Side-chain recognition between a minibinder and oligoribonuclease

A loop proline, its nonpolar ring open to contact, marks this site on oligoribonuclease. Around it lie a short strand with accessible backbone groups and a helix face where small alanines sit among long polar side chains.

The target sequence is: MLAWMDLEMTGLEPDRHVIVEIATIITDDHLAVIAEGPDLVLGATEEQLSQMGDFVTQMHTKSGLLEAIRASTITMADAERATLAFLRQHISEPATVPLCGNSIGTDRRFLQHYMPELESFFHYRNVDVSTIKELARRWHPDVLASMPEKETNHRALDDIRESIAELAHYRDQLFTRPPSE

The starting binder, a helical protein of 93 residues, is: SEREKREKKIEDEAAQALDMLYIVATQKYKMNPTEKVYKEAIASSRAQFKKYLEKRKGLMSDKLRKKLESMLDEKLAEIKKAFDEIKAEKAAQ

This is the structural model for those sequences.
């Protein structure tokens, strides 16, 4: 099994910025969806939102996320508990399933800061689609150029679906079939 | 005993699952407070927890199963109360 996650944040610095959306999907080893977890929008104060630069503010406004953040009463603790409850329904042993996503190291830094119980629930190894993308850019630019166009809407659940589709593209184009013998 | 440890773990995990259902259902209704979402969120929460219990029926006593079903009914009442408060707040706007 693979555990997929995406965070939306007010910026890229965990000491200064906060998590504002979290979503999870569980797939099998072949990227078929087993279950979609909750997509939770967290509340943030106006002071916390003021830490966003113009680019981030425009992105969350366009996606509809900013309005949802202001309406939300979900706390960091609520989101952690709900996400863990989902994962535990499908994953019986902690620290056995890798964390998957795009640039997932940033997500781990935010989880270490804000949701340490959730961070420690995953195996310490990652499946980072951005790593495969960087190798494709350097070794197989034709495969990268043939990537289906993404509908990047900056909403966590949709971004996970796109990351899974991106990894499936690389699996099909970059990885040789293992010998059956 | 091993049975008591196993049943305590099931009860704790079930309580966590019910707490998740509350958070998810109330967010969904708050984002789109329609009668359709009201009914669908309640039905979905019940169905998901019943499926959770079915997967574990061989691991728990009848006493525990009935307790978990009672906990579901209590959680659904809490969700409906939260929905009614959201509905009342929207009507006052």
């Amino acid at each position: 099994m693979l555990a997929w996650m995406d965070l939306e944040m007010t910026g890229l610095e965990p000491d200064r910025h906060v998590i504002v959306e979290i979503a999870t999907i569980i797939t099998d080893d072949h990227l078929a969806v087993i279950a979609e977890g909750p997509d939770l929008v967290l509340g943030a104060t106006e002071e916390q939102l003021s830490q966003m630069g113009d680019f981030v503010t425009q992105m969350h406004t366009k996606s509809g996320l900013l309005e949802a953040i202001r309406a939300s009463t979900i706390t960091m603790a609520d989101a952690e508990r709900a996400t863990l409850a989902f994962l535990r329904q499908h994953i019986s042993e902690p620290a056995t399933v890798p964390l998957c996503g795009n640039s997932i190291g940033t997500d781990r830094r935010f989880l270490q800061h804000y949701m340490p119980e959730l961070e420690s629930f995953f195996h310490y190894r990652n499946v980072d689609v951005s790593t495969i993308k960087e190798l494709a850019r350097r070794w197989h630019p034709d495969v990268l150029a043939s990537m289906p166009e993404k509908e990047t809407n900056h909403r966590a659940l949709d971004d996970i679906r796109e990351s899974i589709a991106e990894l499936a593209h690389y699996r099909d184009q970059l990885f040789t079939r293992p010998p059956s013998e | 005993s091993e049975r008591e440890k196993r049943e305590k773990k099931i009860e704790d995990e079930a309580a966590q699952a019910l707490d998740m259902l509350y958070i998810v259902a109330t967010q969904k209704y708050k984002m789109n407070p329609t009668e359709k979402v009201y009914k669908e969120a309640i039905a979905s929460s019940r169905a998901q927890f019943k499926k959770y219990l079915e997967k574990r029926k061989g691991l728990m006593s009848d006493k525990l199963r009935k307790k978990l079903e009672s906990m579901l009914d209590e959680k659904l009442a809490e969700i409906k109360k939260a929905f009614d408060e959201i509905k009342a707040e929207k009507a006052a706007q």

The binder lays its first helix across the site, with some support from its second. All structures and binding outcomes here are a computational model's predictions, not measurements. Each design makes one change to the parent sequence, meaning the best sequence so far, and a change is carried forward only where stated.

1. M20R is predicted to be very harmful. In the parent sequence, M20 on the first helix rests against the target's P38, A82, A85 and F86. With arginine, the model finds no reliable binding arrangement, probably because this nonpolar patch cannot compensate a charged group for the water it must shed.

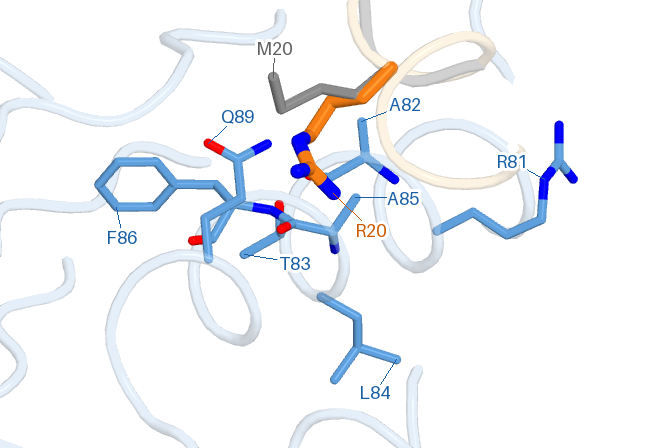
M20R is overlaid on the parent's pose, with the old side chain gray, the new one orange and target residues, including A82, A85 and F86, blue. In every panel, a dashed line is a polar contact in that particular model; only those that persist from model to model count as bonds in the text.

2. D19E is computed to be strongly unfavorable. The binder's D19, on the first helix, has no consistent target partner in the starting complex, yet lengthening it by a methylene group leaves the binder's placement uncertain. The charge is unchanged, and the contacts do not explain the loss.

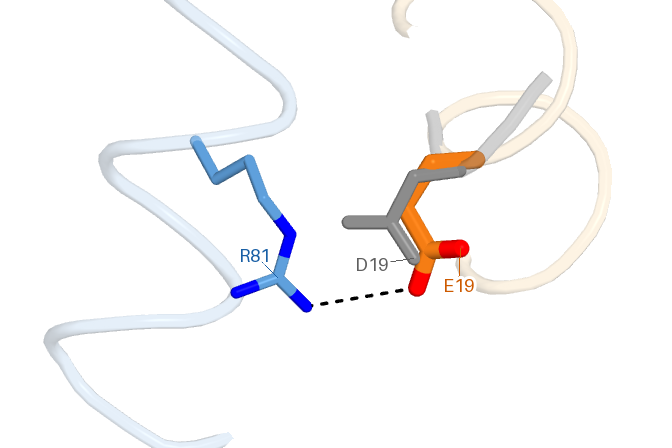
D19E is shown beside the target's R81.

3. Q27W is predicted to be severely harmful. Q27, farther along the first helix, hydrogen-bonds to the target backbone at D39 and V41 while lying against L40 and I74. No convincing complex emerges with tryptophan, whose large ring presumably cannot stand in for an amide that both donates and accepts hydrogen bonds.

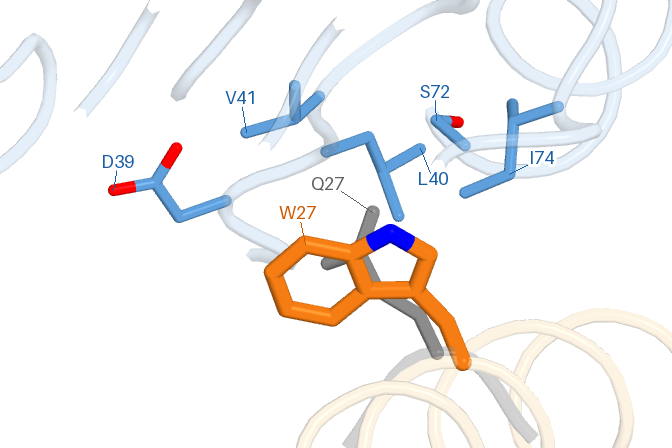
Q27W is shown among the target's D39, L40, V41 and I74.

4. The charge reversal K30E is computed to be highly unfavorable. From the first helix, K30 donates a hydrogen bond to the backbone of the target's A71. Glutamate cannot ordinarily donate to a carbonyl oxygen, which may be why this design has no well-defined position on the target.

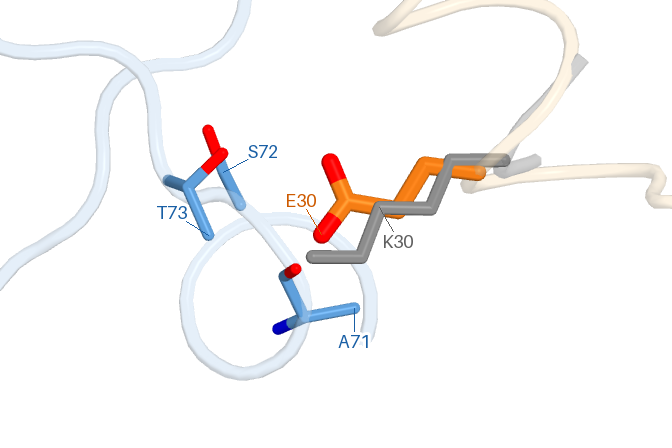
K30E appears with the target's A71, S72 and T73.

5. V24K is predicted to be very harmful. The parent's V24, a helical turn from M20, touches the ring of the target's P38, whereas the lysine design cannot be placed with confidence. A long, charged side chain seems poorly suited to this close nonpolar contact.

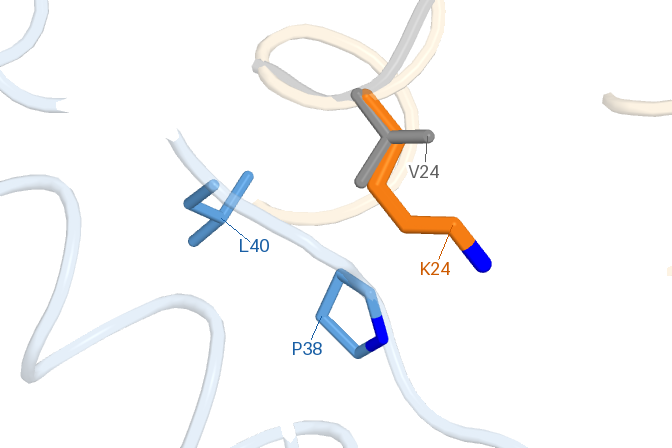
V24K is overlaid on the parent's pose near the target's P38 and L40.

6. I23V is computed to be strongly unfavorable. I23 on the first helix fits against the target's I74 and D78. Valine keeps the branching and is only one carbon smaller, but the predicted complex becomes unreliable, suggesting that the contact needs isoleucine's full reach.

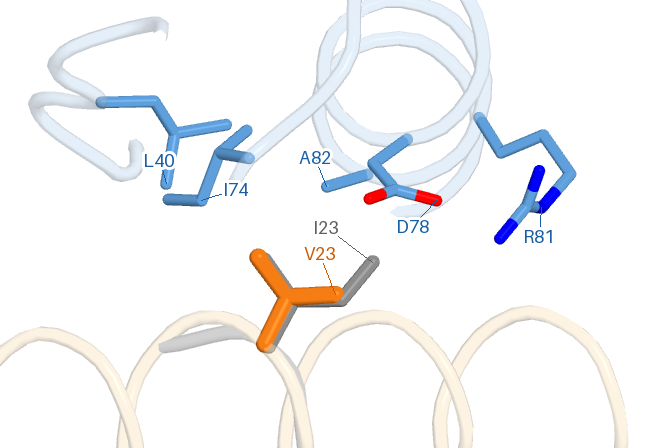
I23V is superimposed on the parent's pose beside the target's L40, I74 and D78.

7. At the same position, I23F is predicted to be severely harmful. No dependable arrangement replaces the isoleucine's packing against the target's I74 and D78. Taken with the valine result, this suggests a space of closely defined shape, which a smaller group underfills and an aromatic ring crowds.

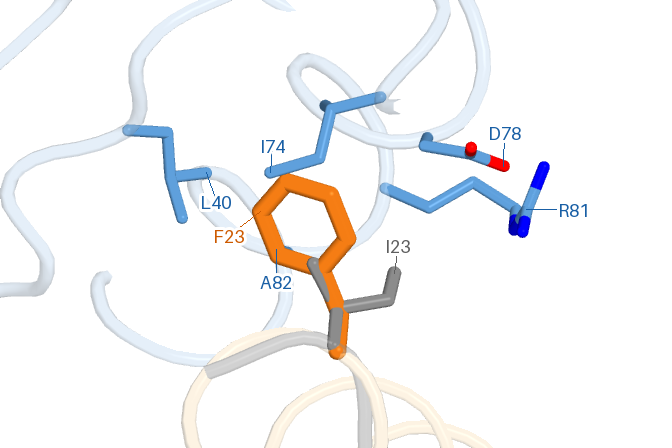
I23F is laid onto the parent's pose with the target's I74, D78 and A82.

8. M20K is computed to be highly unfavorable. Lysine is flexible and unbranched, like the methionine that covers the target's P38, A82, A85 and F86, yet it gives no credible complex. As with arginine, the likely difficulty is burying a charge on a nonpolar surface.

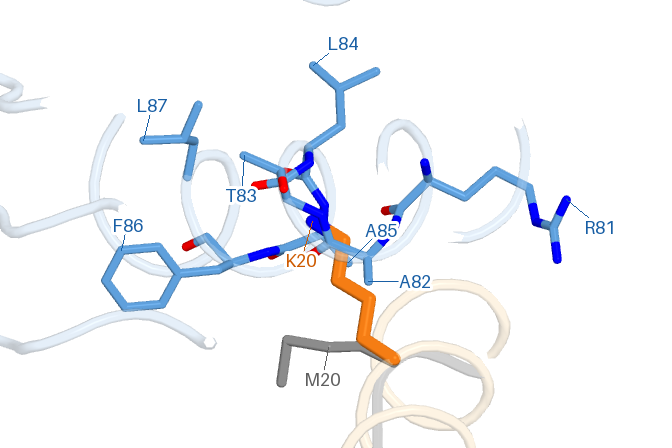
M20K is overlaid on the parent's pose beside the target's A82, A85 and F86.

9. M31F is predicted to be very harmful. M31, at the far end of the first helix, leans on the target's A68, and with phenylalanine the binding geometry is uncertain. Both residues are hydrophobic, so methionine's ability to bend into place may be what matters.

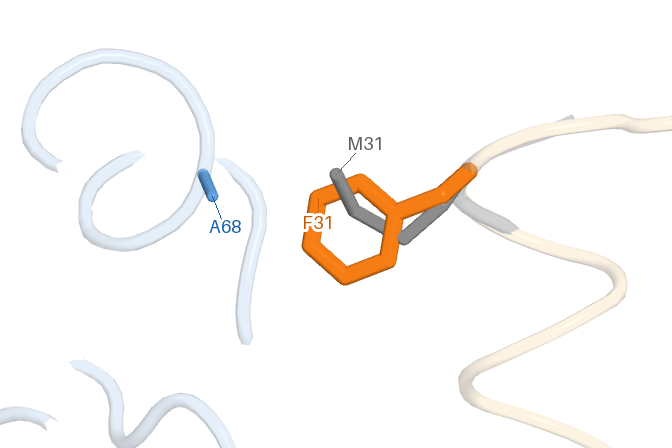
M31F is shown next to the target's A68.

10. Q16E is computed to be unfavorable. Q16 on the first helix hydrogen-bonds to the target's R88. Glutamate could in principle form a salt bridge there, but the model settles on no trustworthy complex. An acid is costlier to take out of water than an amide, which may outweigh the attraction.

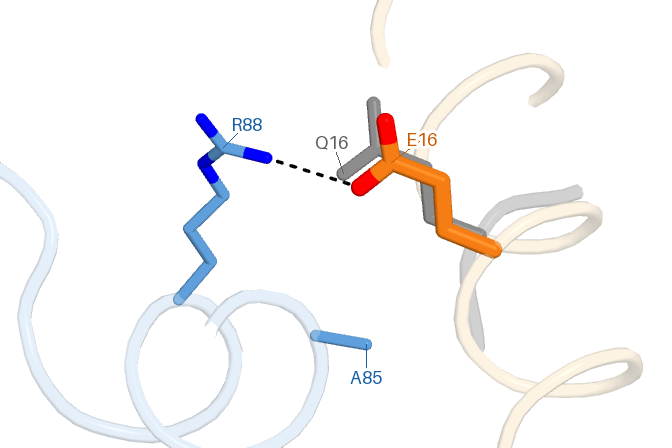
Q16E appears with the target's A85 and R88.

11. Q27Y is predicted to be severely harmful. The parent's glutamine bonds to the target backbone at D39 and V41, while tyrosine leaves the binder without a clear placement. Its hydroxyl can form hydrogen bonds but sits beyond a rigid ring, so, as with tryptophan, bulk and geometry probably count against it.

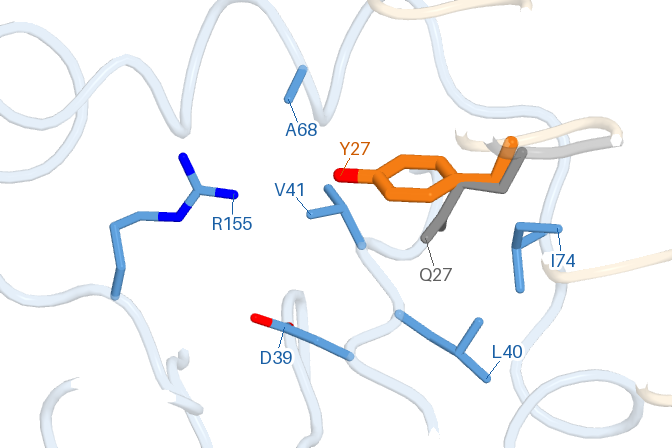
Q27Y is shown with target residues including D39, L40, V41 and I74.

12. E13L is predicted to be very helpful. E13 on the first helix makes no lasting target contact, whereas leucine lies against the target's R88, and the binder's Q16 gains a contact with the target's A85. Arginine has a hydrocarbon stem as well as a charged tip, and leucine plausibly benefits from that nonpolar surface. This design becomes the parent sequence.

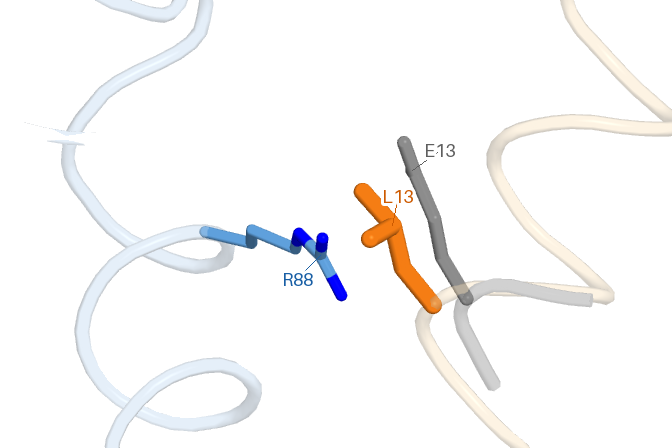
E13L is shown beside the target's R88.

13. R56Y is predicted to be harmless, with no real gain. In the current parent, R56 on the second helix hydrogen-bonds to the backbone of the target's Q89. Tyrosine makes no consistent contact, and the binder's Y52 also leaves Q89, but its K55 now bonds to that backbone, perhaps offsetting the losses. The parent keeps R56.

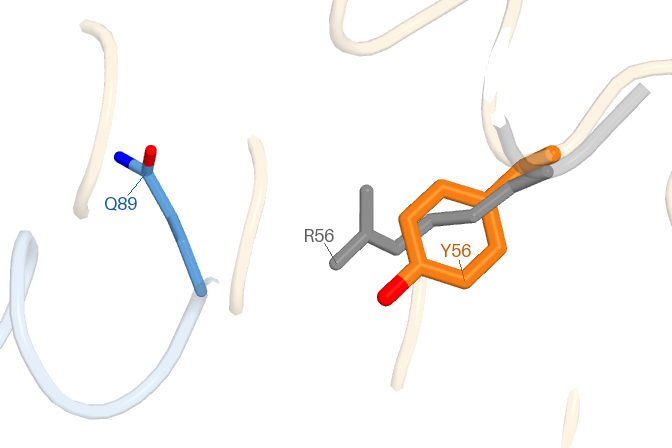
R56Y appears with the target's Q89.

14. D19K is computed to be strongly unfavorable. In the parent carrying L13, D19 forms a salt bridge with the target's R81. The lysine design has no reliable bound arrangement, most likely because it brings two positive charges together.

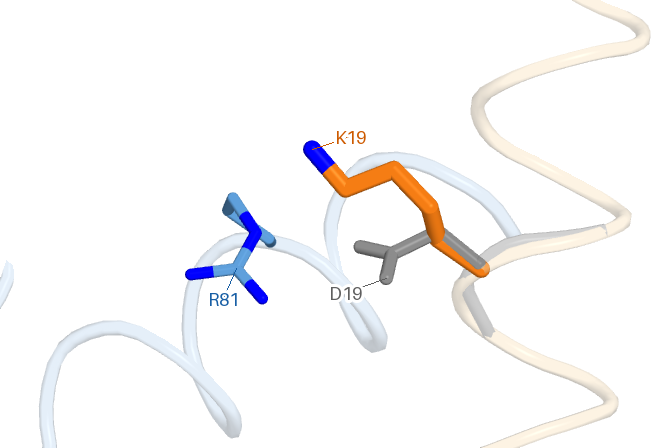
D19K is overlaid on the parent's pose beside the target's R81.

15. D19L is computed to be about neutral. Leucine trades the salt bridge for packing against the target's R81, while the binder's Y52 and R56 lose their contacts with the target's Q89. The ion pair thus appears replaceable, which supports repulsion as the trouble with lysine. D19 stays in the parent sequence.

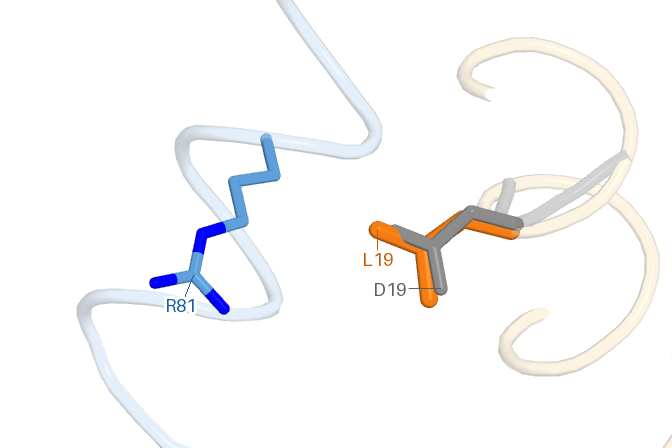
D19L is shown next to the target's R81.

16. A17V is computed to be favorable. A17 on the first helix only grazes the target's A85 and Q89, while valine rests against Q89. Contact with A85 also passes from the binder's Q16 to its M20. The added methyl groups probably fill a small gap, and V17 joins L13 in the parent sequence.

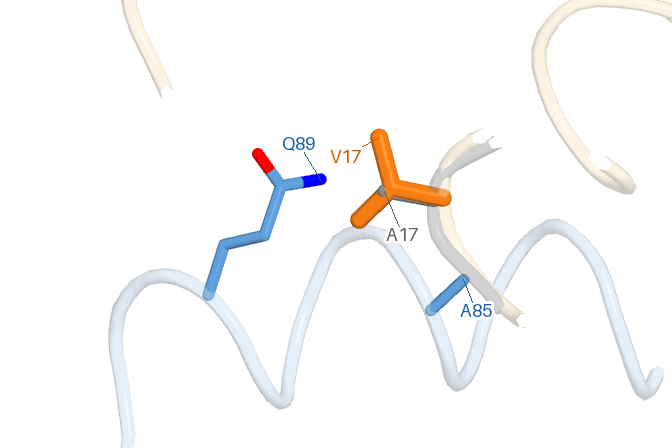
A17V appears with the target's A85 and Q89.

17. L13N is predicted to be harmful. Asparagine gives up leucine's contact with the target's R88, and the binder's M20 comes away from the target's A85, although its K30 gains a hydrogen bond to the target backbone at A71. Since asparagine and glutamate both trail leucine, this position seems to prefer a nonpolar group. L13 is retained.

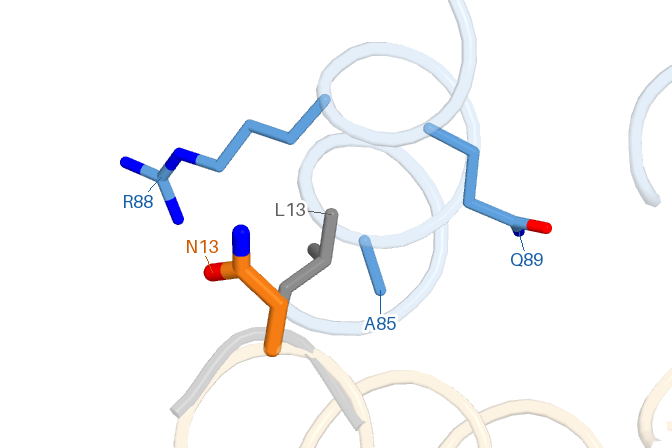
L13N is shown with the target's A85, R88 and Q89.

18. A91L is predicted to be harmless but brings no advantage. The position lies on the binder's third helix, where neither alanine nor leucine keeps any contact with the target, so the added bulk presumably has nothing to act on. The change is not carried forward.

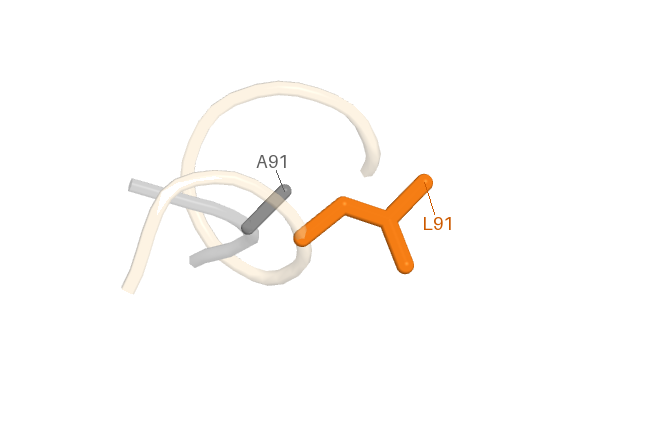
A91L is shown with no target residue near enough to draw.

The best sequence overall is design 16, which carries E13L and A17V. It is computed to be far more favorable than the start, and its interface is predicted with confidence.

Its sequence is: SEREKREKKIEDLAAQVLDMLYIVATQKYKMNPTEKVYKEAIASSRAQFKKYLEKRKGLMSDKLRKKLESMLDEKLAEIKKAFDEIKAEKAAQ

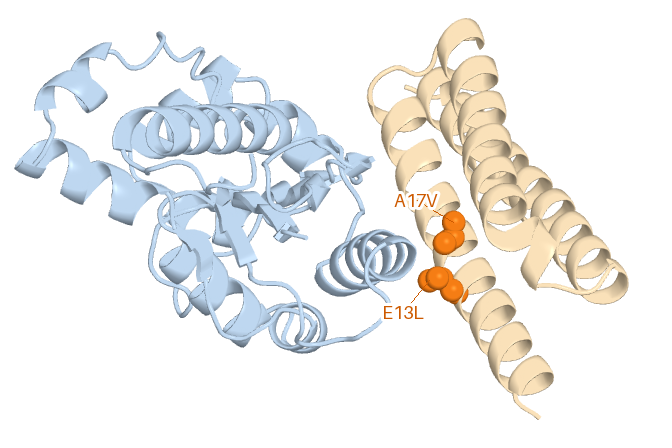
The whole final complex is shown with the target pale blue, the binder pale orange and the changed side chains, L13 and V17, as orange spheres.

For this target, the predictions favor a helix with a closely fitted nonpolar face. In the final model, the binder's M20 covers the target's P38, A82, A85 and F86, its V24 adjoins P38, its I23 meets I74 and D78, and its M31 reaches A68. Leucine at binder position 13 and valine at 17 extend this packing onto the target's R88 and Q89, a reminder that long polar side chains can serve as packing surfaces.

Among the polar positions, the predictions favor glutamine at 27 for the target backbone at D39 and V41, glutamine at 16 for the target's R88, and lysine at 30, which bonds to the target's T73 in the final model. Binder position 19 accepts aspartate or leucine opposite the target's R81, and the second helix's contacts with Q89 appear adjustable.

The changes they disfavor in the binder are positive charge at 19, 20 or 24, glutamate at 16, 19 or 30, a polar residue at 13, aromatic rings at 23, 27 or 31, and shortening I23 to valine. At the center of this interface, a difference of a single carbon can carry a large predicted cost.